# A helical minibinder against a DUF695 protein

The starting design is a 63-residue helical minibinder set against a DUF695 domain-containing protein from Psychrobacter phenylpyruvicus.

Target sequence: MNLFEFSTEDYCSEERISAEFNKYFKNMIMLVDHDKFWDLLDNATIEDKMIAIDVGDNRDDYDNTSSNHETYVSGYSSFDDITILKEFYRYLSKELNTEVAFNGFTEEASGYLYLFNQQQKLYEACLEVNEDGKNIIVPNKELPS

Starting design: VSIEEFLELNPLLRIAGAGALDRVLEELGNVEIDPNDPDEIRRVKKRILRVIKRARAERKARR

A model of the two together, with the target as the first chain:
């Protein structure tokens, strides 16, 4: 079991993100309801691959501490190796025509932020806080992809 | 490390906490985290996300 997180620059509903998960993964990984994940995990075999997501809306912020990334997604996976999600994040940036940010997958990449832009180019990114306290994800350095 | 330091090291988690970081610091402010223990890091992320989710639900339910 593992945790994963990503964000999108443009707001995307849980329904749309769920639809794109299902299109990309088809029968390889089953998207299940967040409320049912732990019960299904208890009955799953090690070969059964499931994920659950929870989508947050950063546009609805009363404290002016929102982000230029309007969607935050947190997820659980029944499996440990979440590196398969990198290509899904690239796919999302294309299908949603928006930036998709995510955490590094290795110990060497720990603490680094990455994103795919609207042209599926990979960047190392950083998080800045502007004068109003808003969290700004900024692409810093283009990486080979 | 403290929760404050942990959030500095986990930038994507900070955007998840928009409008809820004060609540995270209030509930988890005395937690010390070993940055070299991956299982502790996962447990703490889970706790932070739960606090954020609760805070967002309370905000959505407000007048």
């Amino acid at each position: 079991m593992n945790l994963f997180e990503f964000s999108t620059e443009d707001y995307c509903s849980e329904e749309r993100i769920s639809a794109e998960f299902n299109k990309y993964f088809k029968n390889m990984i089953m998207l299940v309801d967040h409320d049912k994940f732990w019960d299904l995990l208890d009955n799953a075999t090690i070969e059964d691959k499931m994920i659950a997501i929870d989508v947050g809306d950063n546009r609805d912020d009363y404290d002016n501490t929102s982000s230029n990334h309007e969607t935050y997604v947190s997820g659980y996976s029944s499996f440990d190796d979440i590196t398969i999600l990198k290509e899904f994040y690239r796919y999302l940036s294309k299908e949603l025509n928006t930036e998709v940010a995510f955490n590094g997958f290795t110990e060497e990449a720990s603490g680094y932020l990455y994103l795919f832009n609207q042209q599926q180019k990979l960047y190392e990114a950083c998080l800045e806080v502007n004068e109003d306290g808003k969290n700004i994800i900024v692409p810093n350095k283009e990486l080979p992809s | 490390v403290s929760i404050e330091e942990f959030l500095e090291l986990n930038p994507l988690l900070r955007i998840a906490g928009a409008g809820a970081l004060d609540r995270v610091l209030e509930e988890l402010g005395n937690v010390e985290i070993d940055p070299n223990d991956p299982d502790e890091i996962r447990r703490v992320k889970k706790r932070i996300l739960r606090v954020i989710k609760r805070a967002r639900a309370e905000r959505k339910a407000r007048r």

On binder helix 2, L12 rests against target residues including F6 and L113, and I15 meets target Y72 and L127. On helix 4, K53 and R59 form salt bridges with target D54 and D61. All structures and effects described here are computed predictions, untested by experiment.

## 1. I15L + G19A

The I15L + G19A design should bind more tightly than the start. Binder L15 keeps target Y72, L127 and N135, trades S67 for I137, and gains a backbone hydrogen bond to N58. In helix 3, A19 meets target D63, whereas glycine bonded to T65. Leucine may fit better, or alanine may steady the helix. This becomes the parent sequence.

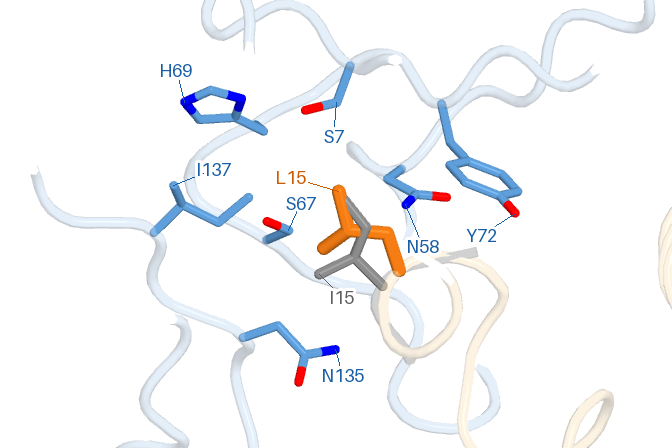
I15L, with the old side chain gray, the new one orange, and target residues including N58, Y72 and I137 blue. In every panel, a dashed line is a polar contact in that particular model; the description keeps to bonds found in a majority of the models.

## 2. A16S + K53Y + R56E + R63T

With these swaps, predicted binding falls sharply. No reliable placement emerges, so only the former contacts are known: binder A16 with target Y72, K53 with H34 and D54, R56 with N58, and R63 with D60. Removing three positive charges near acidic residues may contribute.

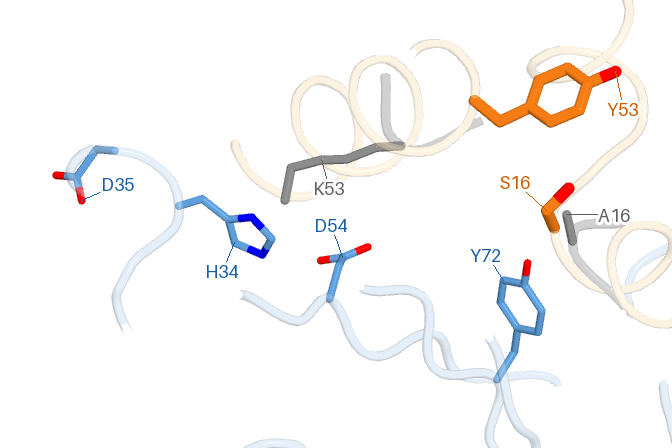
A16S + K53Y with target H34, D35, D54 and Y72.

## 3. L9F + R14A

Given L9F + R14A, the binder is expected to bind far less readily, and its position is uncertain. In the parent sequence, L9 on helix 1 bonds backbone to backbone with target G111, and R14 lies against target L127. Either added bulk or lost reach could be responsible.

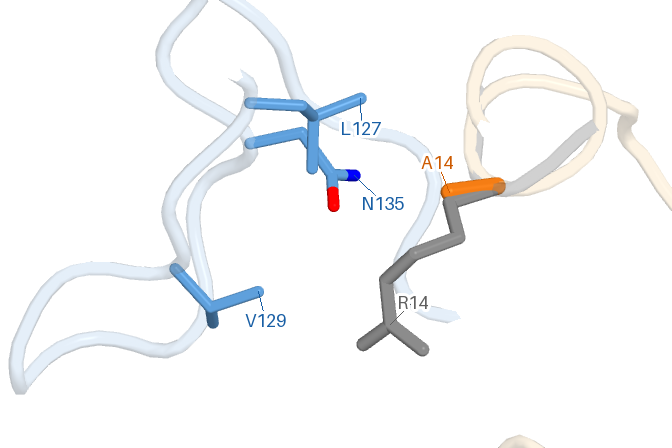
R14A with target L127, V129 and N135.

## 4. P11A + L13F + R42K + R59N

For the binder carrying these swaps, modelled association is strongly disfavored, with no dependable arrangement. Previously, binder P11 touches target G111 and L113, L13 touches E5, R42 grazes the target's N-terminus, and R59 pairs with D63. Losing proline's rigidity or that salt bridge may matter.

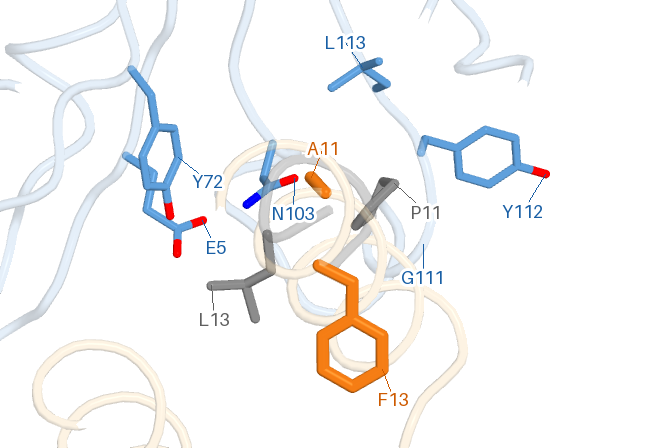
P11A + L13F laid onto the parent's pose, with target E5, G111 and L113.

## 5. R14N + R63L

The computed verdict on R14N + R63L is strongly detrimental, and the complex is unresolved. Asparagine offers less chain to lay against target L127, while leucine cannot keep the binder's terminal salt bridge to target D60.

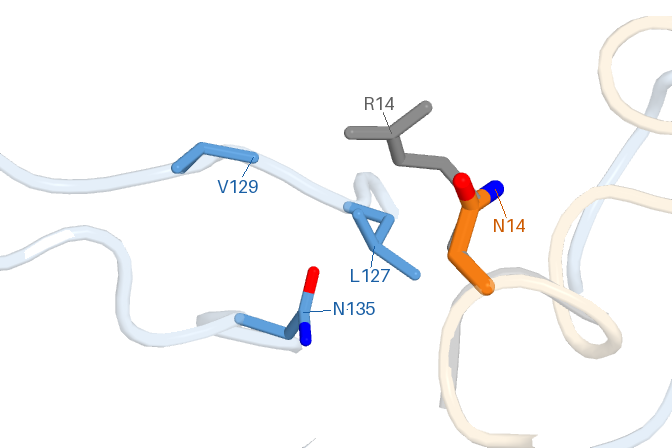
R14N with target L127, V129 and N135.

## 6. N10F

The N10F design should bind far less tightly than the parent sequence. Binder N10, in the loop before helix 2, only grazes target N103, and the variant cannot be placed reliably, so contacts do not explain the loss.

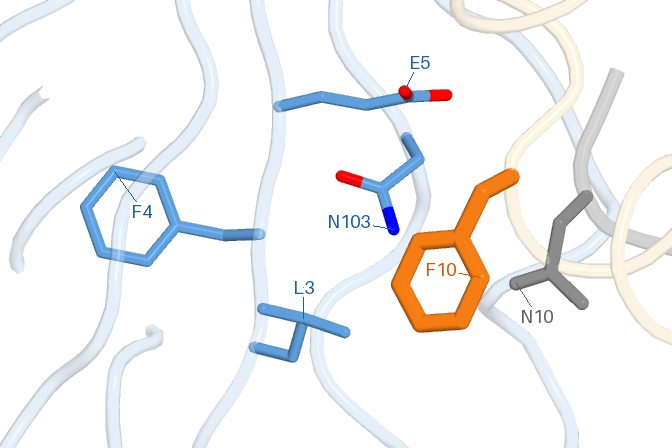
N10F with target L3, F4, E5 and N103.

## 7. N10H

For N10H, predicted binding points steeply downward. A smaller, more polar ring near target N103 also leaves the placement uncertain. In this parent sequence, asparagine may help shape the binder's loop.

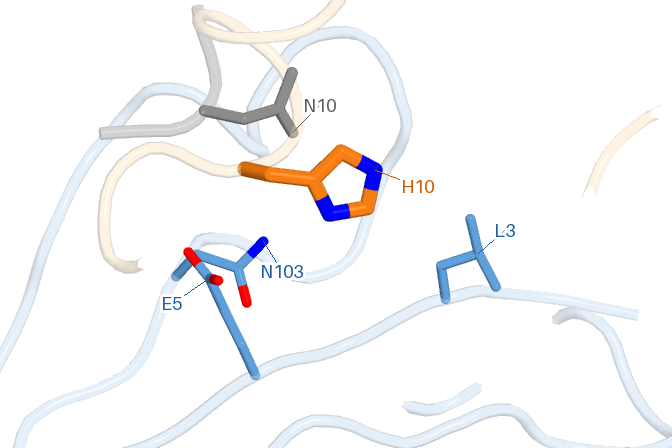
N10H with target L3, E5 and N103.

## 8. L9W + R14F + K46E + R63K

So altered, the binder is predicted to engage far less readily, without a settled position. The original residues contact target G111, L127, W38 and D60, respectively. The effects of two new aromatic groups, a charge reversal and a shorter terminal side chain cannot be separated.

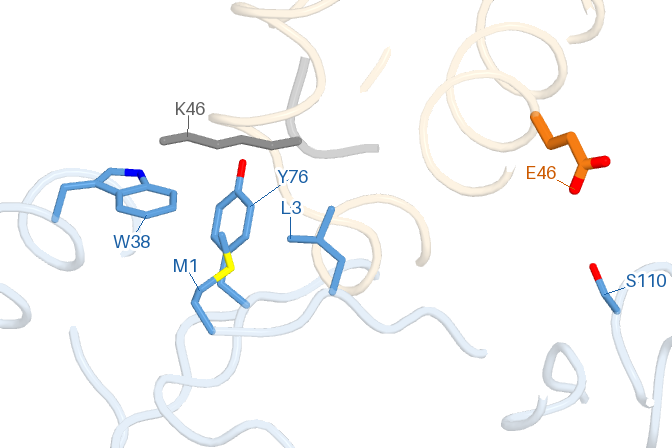
K46E laid onto the parent's pose, with target L3, W38 and Y76.

## 9. N10F + L13F + I48V + R56T

With this combination, modelled association is favored over the parent sequence, and the binder shifts. Binder F13 keeps leucine's contact with target E5 and adds a backbone hydrogen bond to it. V48 reaches target L3, where isoleucine had no steady partner. T56 exchanges arginine's bond to target N58 for packing against H34 and W38, while F10 only skims the surface.

Since N10F alone is strongly unfavorable, its effect evidently depends on the accompanying swaps, perhaps through the new pose. All four enter the parent sequence.

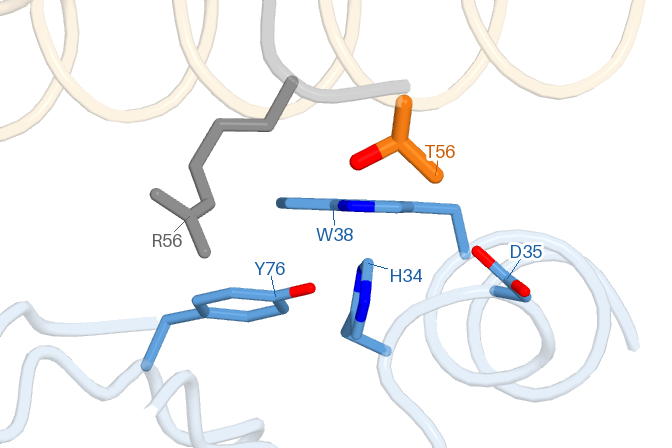
R56T with target H34, W38 and Y76, the old binder laid onto the new pose.

## 10. T56D

The T56D swap is predicted to be beneficial. On helix 4, aspartate retains threonine's packing against target H34 and W38 and adds hydrogen bonds to both and to Y76. All three side chains can donate hydrogen bonds, which probably suits a carboxylate. Binder K45 also gains a salt bridge to target E107. The swap is carried forward.

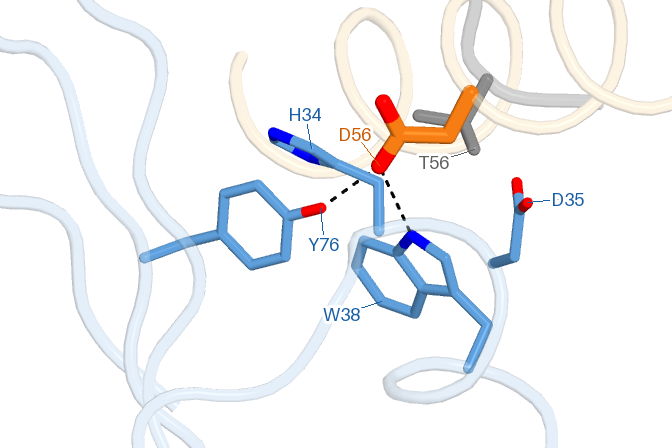
T56D with target H34, D35, W38 and Y76.

## 11. F13L + K60R

The F13L + K60R design should bind much less tightly. Binder L13 still touches target E5 but loses the backbone bond. R60 pairs with target D54 instead of lysine's partner, D39, and binder D56 now lies close to D54 too. Repulsion between those aspartates may add to the cost.

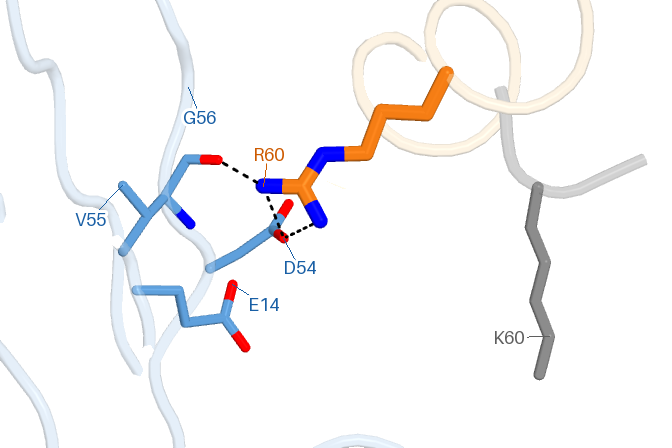
K60R with target E14 and D54, the old binder laid onto the new pose.

## 12. R14A + A16W + A18E + K60N

Under these swaps, predicted binding moves downward. Binder A14 keeps target L127 but loses V129 and N135, and W16 meets Y72 as alanine did. E18 bonds to target N64 but brings negative charge near D63, while N60 gives up the D39 salt bridge. Reduced packing and poorer charge matching are both plausible causes.

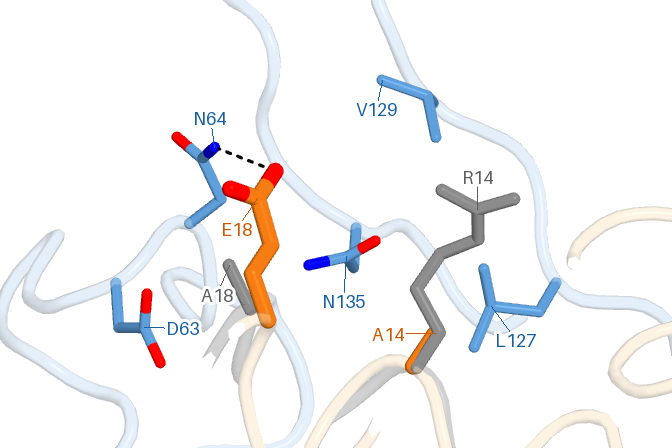
R14A + A18E with target D63, N64, L127, V129 and N135.

## 13. L9M + R62A

Bearing L9M + R62A, the binder is expected to bind much less readily. M9 keeps the backbone bond to target G111 and adds contact with S110; position 62 has no steady partner either way. The binder shifts, separating R14 from target N135 and costing A18 a bond to D63, which may outweigh the new packing.

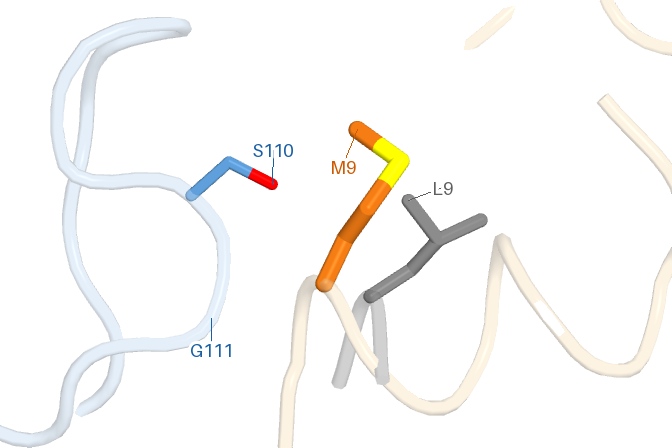
L9M with target S110 and G111.

## 14. L9M + K60R

For L9M + K60R, computed association is strongly disfavored. Binder M9 touches target A109 and retains G111, while R60 loses the D39 salt bridge and merely brushes D54. The pose shifts again, and binder L15 loses its bond to target N58. Both swaps have now appeared in two unfavorable designs, though neither is tested alone.

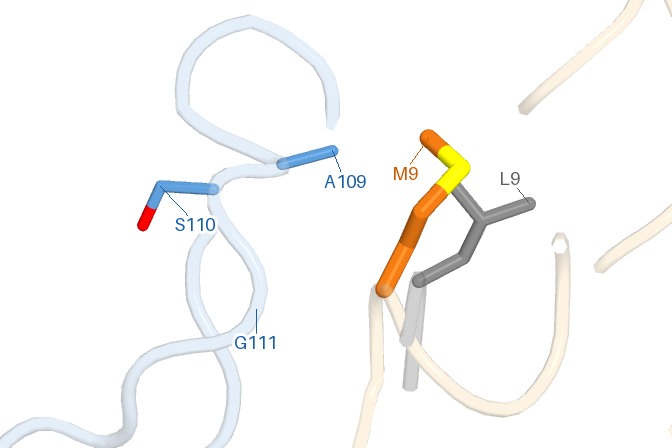
L9M with target A109, S110 and G111.

## 15. A19I + R42K + D56P + R63M

The prediction for this set is strongly detrimental, with no trustworthy geometry. In the parent sequence, A19 bonds to target D63, R42 touches E107, and R63 pairs with D35. Proline cannot reproduce D56's bonds to target H34, W38 and Y76 and may distort helix 4, making it a likely but unproven contributor.

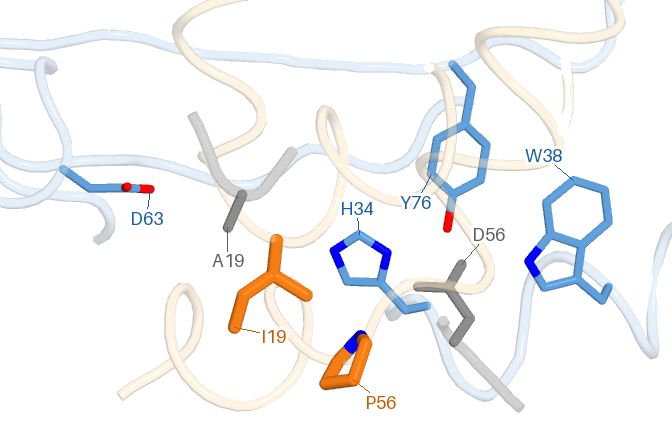
D56P + A19I laid onto the parent's pose, with target H34, W38, D63 and Y76.

## 16. L9Q + F10L

The L9Q + F10L design should bind far less tightly, and its placement is uncertain. Binder L9 holds target G111 through its backbone, and F10 only grazes target E5, N103 and S110. These contacts explain little; the side chains may instead support the binder's own shape.

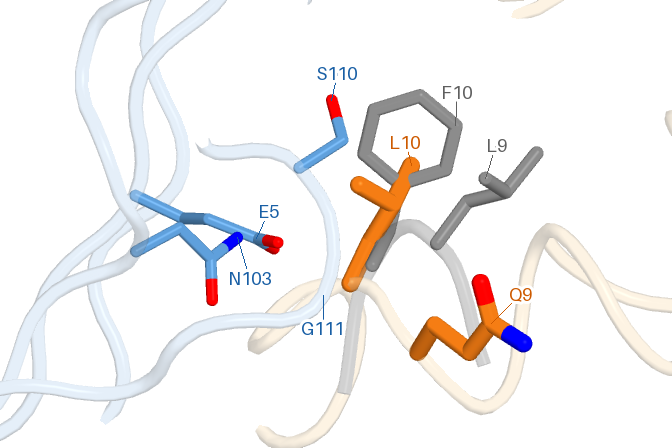
L9Q + F10L laid onto the parent's pose, with target E5, N103, S110 and G111.

## What the target favors

Design 10 is the best overall, with predicted binding far better than the start. It carries N10F + L13F + I15L + G19A + I48V + R56D.

Final sequence: VSIEEFLELFPLFRLAGAAALDRVLEELGNVEIDPNDPDEIRRVKKRVLRVIKRADAERKARR

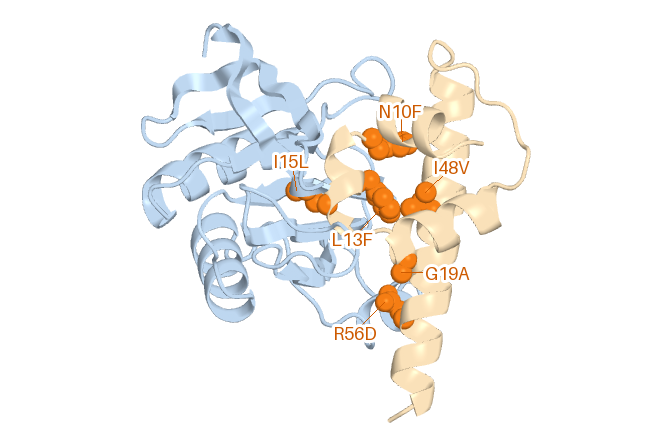
The final complex, with the target pale blue, the binder pale orange, and side chains differing from the start as orange spheres.

The predictions favor a largely hydrophobic face on binder helix 2: L12 against target F6, Y72, F102 and L113, F13 against E5, L15 against Y72 and L127, and a long R14 reaching V129 and N135. Small residues at binder positions 18 and 19 accompany backbone bonds to target D63.

On helix 4, the clearest preference is aspartate over threonine at 56, facing target H34, W38 and Y76. Aliphatic residues at 48, 49 and 52 cover target L3 and Y76, while binder K45, K60 and the terminal R63 pair with E107, D39 and D35.

The predictions disfavor designs that replace binder L9, R14 or K60, bring acidic groups close to target D54 or D63, or put proline at 56, although this evidence comes from combined swaps. A ring at position 10 is disfavored alone and accepted only alongside other changes.